Interviewer: The target is a bacterial ornithine cyclodeaminase.

Target sequence: MSSGPEFLTATTSKTPLFDGNDLQPGTHVTGVGAFTPEMQEIDVNTIKRARVIVDSREACMAEAGDIIKTNAHIEAELGDIVNGKYPGRNNNEEITFFKSVGLAAQDAAAAAAVLARAEVQRLGTMVEMD

Starting binder: SLRERLRELFKDDLLEALDEFIRAHGVDFDVDDDDDWKKVANGEISSPDPRSARAVLAAFLAAALLSN

In silico complex, binder last:
Amino acid sequence: MSSGPEFLTATTSKTPLFDGNDLQPGTHVTGVGAFTPEMQEIDVNTIKRARVIVDSREACMAEAGDIIKTNAHIEAELGDIVNGKYPGRNNNEEITFFKSVGLAAQDAAAAAAVLARAEVQRLGTMVEMD
Amino acid sequence: SLRERLRELFKDDLLEALDEFIRAHGVDFDVDDDDDWKKVANGEISSPDPRSARAVLAAFLAAALLSN
Repeated sequence: MSSGPEFLTATTSKTPLFDGNDLQPGTHVTGVGAFTPEMQEIDVNTIKRARVIVDSREACMAEAGDIIKTNAHIEAELGDIVNGKYPGRNNNEEITFFKSVGLAAQDAAAAAAVLARAEVQRLGTMVEMD
Repeated sequence: SLRERLRELFKDDLLEALDEFIRAHGVDFDVDDDDDWKKVANGEISSPDPRSARAVLAAFLAAALLSN
């Protein structure tokens, strides 16, 4: 099984953390920070390149600055993929972005540690928290 | 199965750490139960404070389904 880079962002930044044009083909990005409309970790360049998947359309459209500020097109909810209504990864070149606003600030460090450990063990690449 | 896919991607000690995090948030969740993972995907898990646990579980599931 081929593996590509993974990035995780779990910050309260109000401005993007990186330029989406620098992402390698096949990258998966996980955004669990930026849980208010004025926060933003992910730029428009990432959104233009990526298939955007969310855990909840309603929550992300109301609260996720990464979605709101970029006017992102949400392609599917995670449930659509699991229920067979929308495909998972289509090819090894596409960029995928998963967004959730569910992470509470008091849990961010513990949650980020668990998620970062999963990404390092599998892919060896991650973006720092805070 | 989702359970089998997740076990292929992640070591047992990491899944145990995930399970400890989920229990600390009061979620009745079994990482070995495919039906519990379907509940995560459909937004159907319950707990006194489900948002953080659901977000972490959803991120793991998304990585399994979407990562190259």

Designer: All structures and binding effects here come from computation, not measurement.

Interviewer: What does F21V/L66I do?

Designer: Binder Phe21 rests on target Ala110 and Ala111, while binder Leu66 nestles among target His28, Ile53, Gly88 and Thr96. The variant ranks worse, with no reliable placement on the target. Either change could disturb the packing.

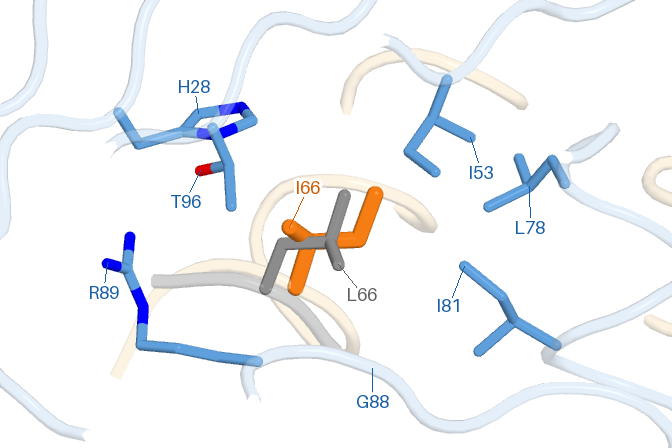
L66I is shown with the old side chain gray, the new one orange, and target residues, including His28, Ile53 and Thr96, blue. Dashes in these pictures mark polar contacts in a single prediction; the text goes by what most predictions agree on, which may be fewer bonds.

Interviewer: And S52E?

Designer: Binder Ser52, in helix 4, hydrogen-bonds to target Asp107 and the backbone of Gly102 and Ala104. The ranking holds about level, so serine stays. Glutamate only grazes this patch, and the contacts don't explain why losing those bonds costs so little.

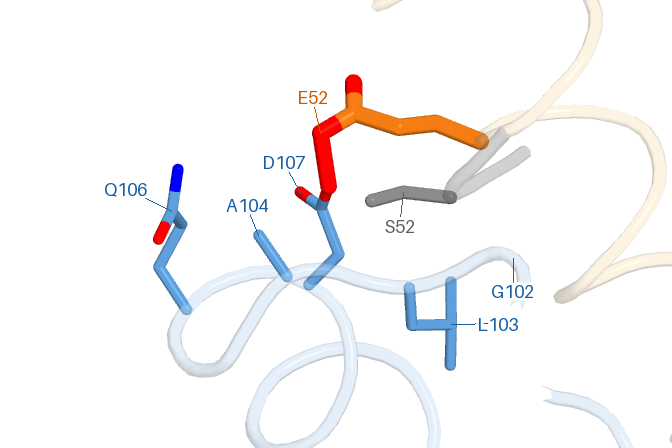
S52E is shown beside target Gly102, Ala104 and Asp107.

Interviewer: What about L9E/K38R?

Designer: Binder Leu9, in helix 1, skims target Met1 and Arg122, and binder Lys38, in helix 3, leans on target Val82. The modelled interface improves, and both changes enter the parent sequence. Arg38 keeps the Val82 contact, while Glu9 sits near the like-charged target Glu6. These contacts offer no clear reason, and neither change can be credited alone.

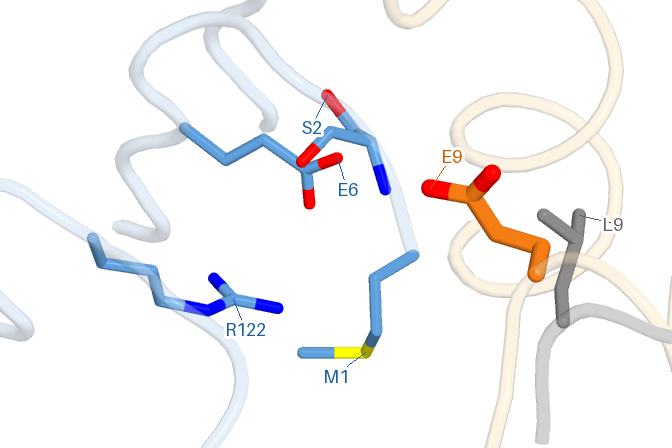
L9E is shown with target Met1, Ser2, Glu6 and Arg122.

Interviewer: How does L66G fare?

Designer: Binder Leu66 occupies the site around target His28 and Ile53, its backbone bonding to target Arg89 and Thr96. The change is predicted to impair binding severely. No dependable pose emerges, probably because glycine removes a hydrophobic anchor and loosens the end of helix 4.

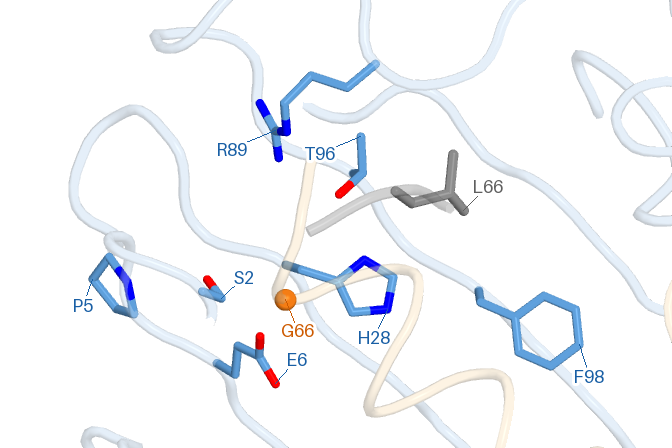
L66G is overlaid on the parent's pose, near target His28, Arg89 and Thr96.

Interviewer: What happens with L14E?

Designer: Binder Leu14, in helix 2, touches target Ala118. This variant outperforms in silico and becomes the parent sequence. Glutamate lies against both Ala118 and target Arg117, suggesting that a polar side chain suits this spot beside a charged residue.

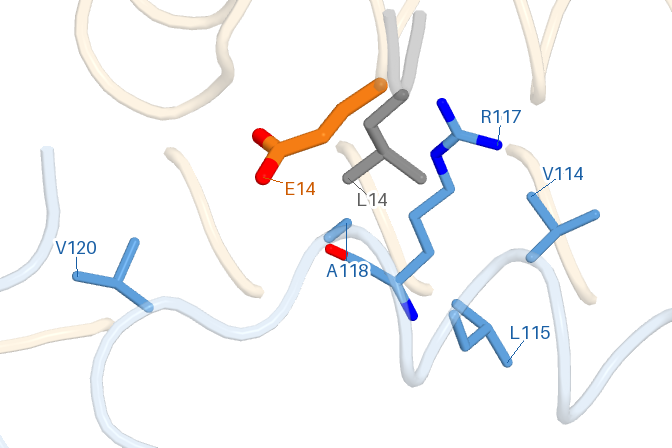
L14E is shown with target Val114, Arg117 and Ala118.

Interviewer: And E14D/A41L?

Designer: Binder Glu14 contacts target Arg117 and Ala118. Binder Ala41, in helix 3, touches target Val82 and shares a backbone hydrogen bond with target Gly79. The modelled interaction gets much weaker. Aspartate no longer reaches Arg117, leucine meets target Leu78 but loses the Gly79 bond, and bonds to target Asp107 and Asn83 disappear. Shorter reach, extra bulk or both may shift the binder.

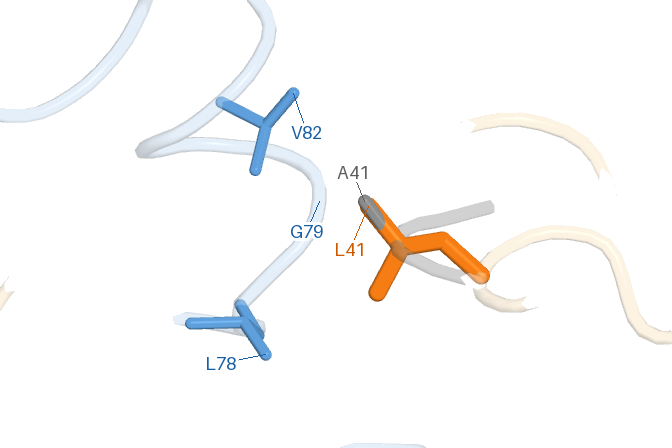
A41L is shown against target Leu78, Gly79 and Val82.

Interviewer: What does E14R do?

Designer: It replaces the same binder glutamate beside target Arg117 and Ala118, and ranks far worse. The arginine forms a salt bridge with target Glu6 but approaches target Arg122, while binder Phe10 and Phe60 lose Ala118. Repulsion and disturbed packing plausibly outweigh the new bridge.

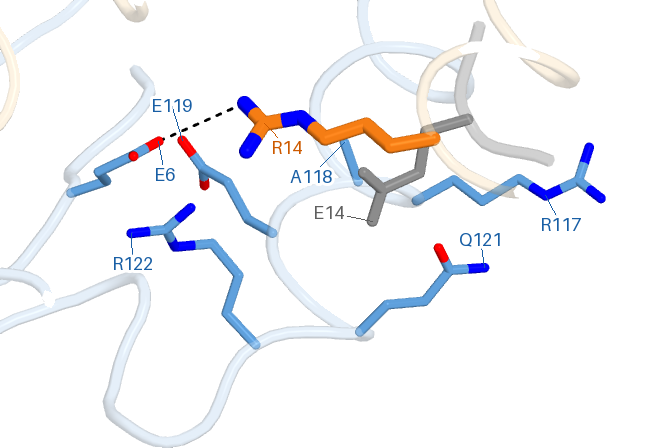
E14R is shown among target Glu6, Arg117, Ala118 and Arg122.

Interviewer: How about K11P?

Designer: Binder Lys11, in a loop, hardly reaches target Met1. Predicted binding is essentially unchanged, and lysine stays. Proline just brushes target Gln121, so neither residue seems to contribute much in this setting.

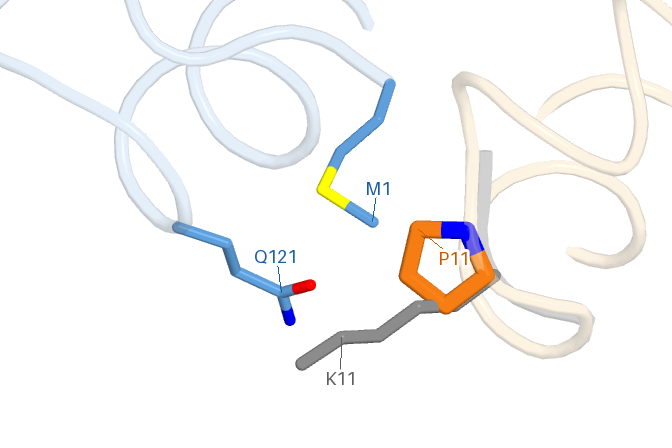
K11P is shown near target Met1 and Gln121.

Interviewer: What comes of S52D/L66I?

Designer: Binder Ser52 bonds to target Ala104 and Asp107, and binder Leu66 sits against target His28 and Ile53. The variant underperforms badly in silico, with no trustworthy pose. Aspartate may repel Asp107, and isoleucine's branching may fit poorly. Both variants containing L66I lose ground, though neither isolates it.

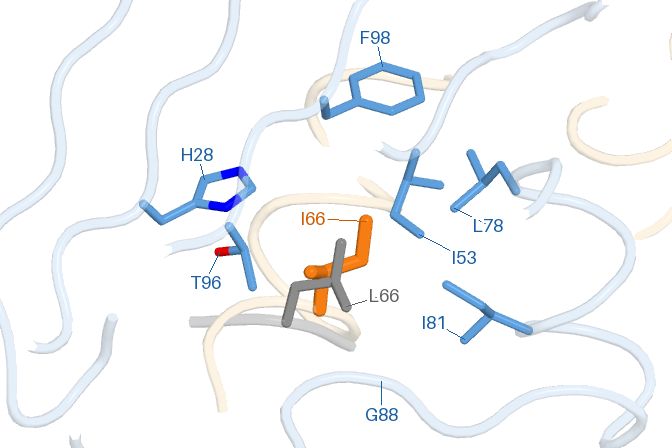
L66I is shown with target His28, Ile53, Thr96 and Phe98.

Interviewer: And R51Y/A58Y?

Designer: Binder Arg51 forms a salt bridge with target Glu63 and bonds to the backbone of target Val101. Binder Ala58 faces target Phe98. The modelled interface deteriorates sharply. Tyr51 loses both polar links, Tyr58 touches target Asp55 and Phe98, and binder His25 lets go of target Asp107. Lost charge pairing or crowding under helix 4 could be responsible.

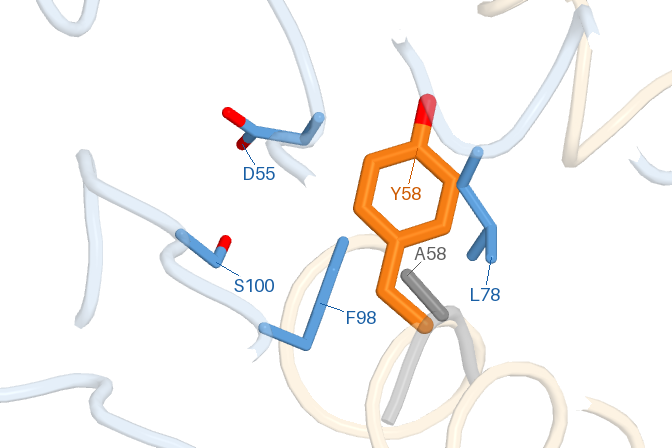
A58Y is shown beside target Asp55 and Phe98.

Interviewer: What about E14H?

Designer: The parent's Glu14 lies against target Arg117 and Ala118. The variant ranks about the same, so glutamate remains. Histidine keeps both contacts, which suggests that fit and polarity matter more here than negative charge.

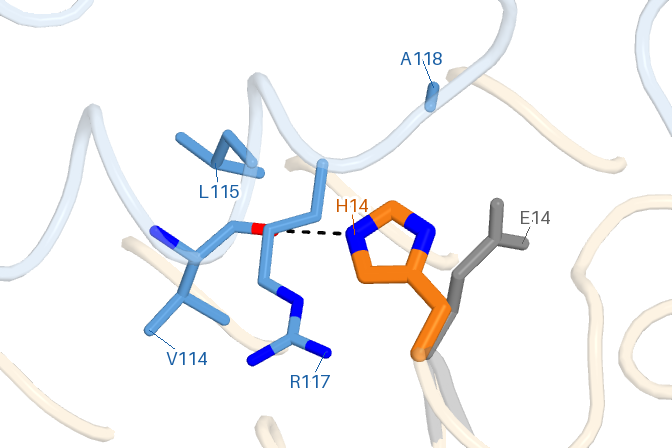
E14H is shown with target Arg117 and Ala118.

Interviewer: How does A17R/A55S do?

Designer: Binder Ala17, in helix 2, grazes target Val114 and Arg117. Binder Ala55, in helix 4, rests on the target loop at Gly102 and Leu103. The pair is predicted to improve binding and joins the parent sequence. Ser55 hydrogen-bonds to target Ser100 and the backbone of both loop residues. Arg17 makes only glancing contact, while binder Glu9 gains a salt bridge with target Arg117. A small hydroxyl satisfying the loop's polar groups is a plausible cause, but the changes aren't separated.

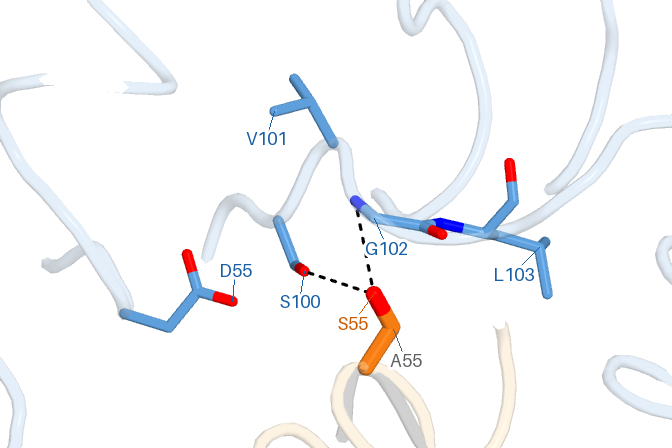
A55S is shown against target Ser100, Gly102 and Leu103.

Interviewer: What happens with E9D?

Designer: Binder Glu9 now bonds to the backbone of target Ser2 and pairs with target Arg117. The modelled interaction gets weaker. Aspartate keeps a backbone bond to Arg117 but loses the salt bridge and the Ser2 contacts, probably because it is one carbon shorter.

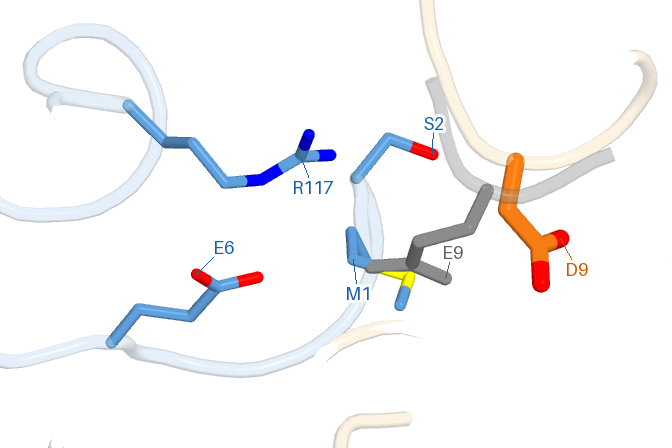
E9D is shown with target Met1, Ser2, Glu6 and Arg117.

Interviewer: And L61M?

Designer: Binder Leu61, in helix 4, presses against target Leu78. The variant ranks much worse. Methionine touches both Leu78 and target Val82, but binder Leu2 loses Val82 and binder Ala41 loses its bond to target Gly79. The longer chain may displace its neighbours.

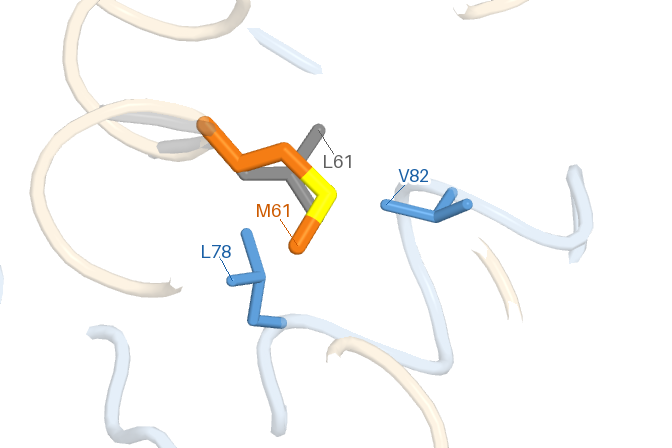
L61M is shown beside target Leu78 and Val82.

Interviewer: What does L2E/F21K do?

Designer: Binder Leu2 touches target Val82, and binder Phe21 covers target Ala110, Ala111 and Val114. The modelled interface deteriorates greatly. Glutamate scarcely reaches Val82, and lysine finds no lasting partner. Both put charge against nonpolar surfaces, so either could be at fault.

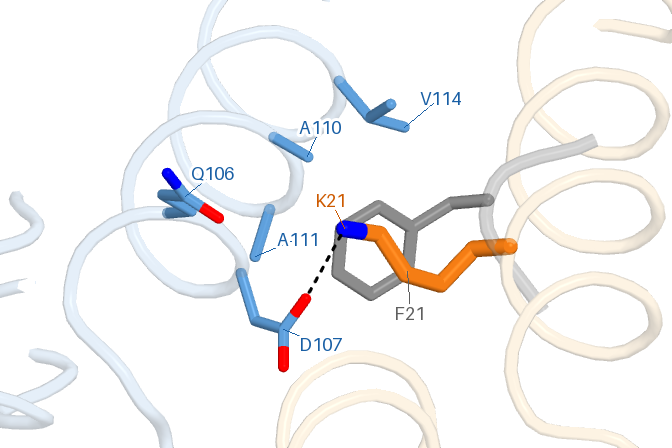
F21K is shown with target Ala110, Ala111 and Val114.

Interviewer: How about L18M/A59I?

Designer: Binder Leu18 lightly touches target Val114, and binder Ala59 tucks against target Phe98 and Leu115. These changes are predicted to impair binding heavily. Methionine stays marginal, while isoleucine contacts target Thr30 and Val32 instead of alanine's partners. Its bulk may reseat helix 4, though L18M could contribute.

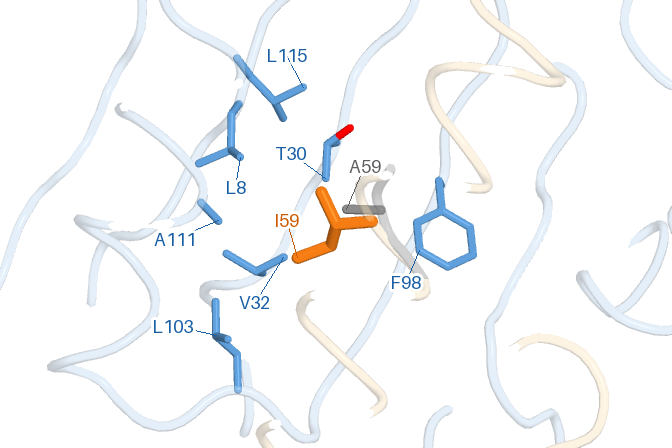
A59I is shown among target Thr30, Val32, Phe98 and Leu115.

Interviewer: And A41V/A62K?

Designer: Binder Ala41 meets target Gly79 and Val82, and binder Ala62 sits against target Leu78 and Phe98. The variant underperforms by a wide margin in silico, and its placement is uncertain. Lysine may bury a charge in a hydrophobic site, and valine may crowd the close approach of helix 3.

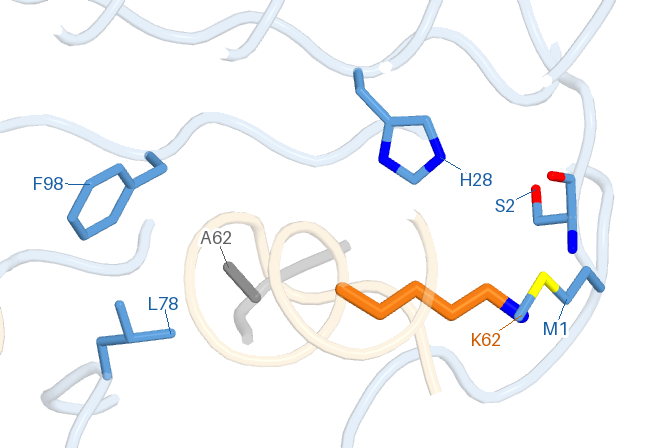
A62K is shown near target His28, Leu78 and Phe98.

Interviewer: Which design comes out best overall?

Designer: The one carrying L9E/L14E/A17R/K38R/A55S. It ranks far better than the start, with a confidently predicted interface.

Final binder: SLRERLREEFKDDELERLDEFIRAHGVDFDVDDDDDWRKVANGEISSPDPRSARSVLAAFLAAALLSN

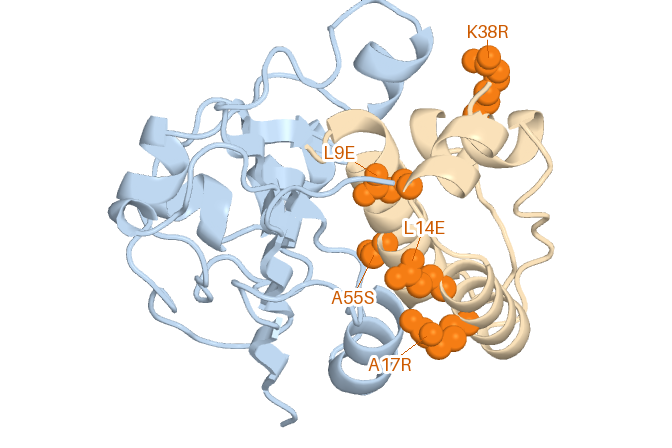
The final complex shows the target in pale blue and the binder in pale orange, with side chains that differ from the start as orange spheres.

Interviewer: What does this target want from a binder?

Designer: The predictions favor a closely fitted helix 4. That means alanines at binder positions 58, 59 and 62 against target Phe98, leucine at 61 against target Leu78, and leucine at 66 beside target His28 and Ile53. Binder Phe21 and Leu2 cover nonpolar patches on the target's helices, and a small binder Ala41 appears to suit the approach to target Gly79.

Around that core, they favor binder Ser55 bonding to the target loop, binder Glu9 reaching target Arg117, and glutamate or histidine at binder position 14. Binder His25 and Ser52 engage target Asp107, although position 52 tolerates glutamate.

The clearest things to avoid in the binder are glycine at 66, methionine at 61, arginine at 14 and aspartate at 9. Bulky replacements for the core alanines and charges on nonpolar patches also look unfavorable, but that evidence, like the case for Ser55, comes from paired changes.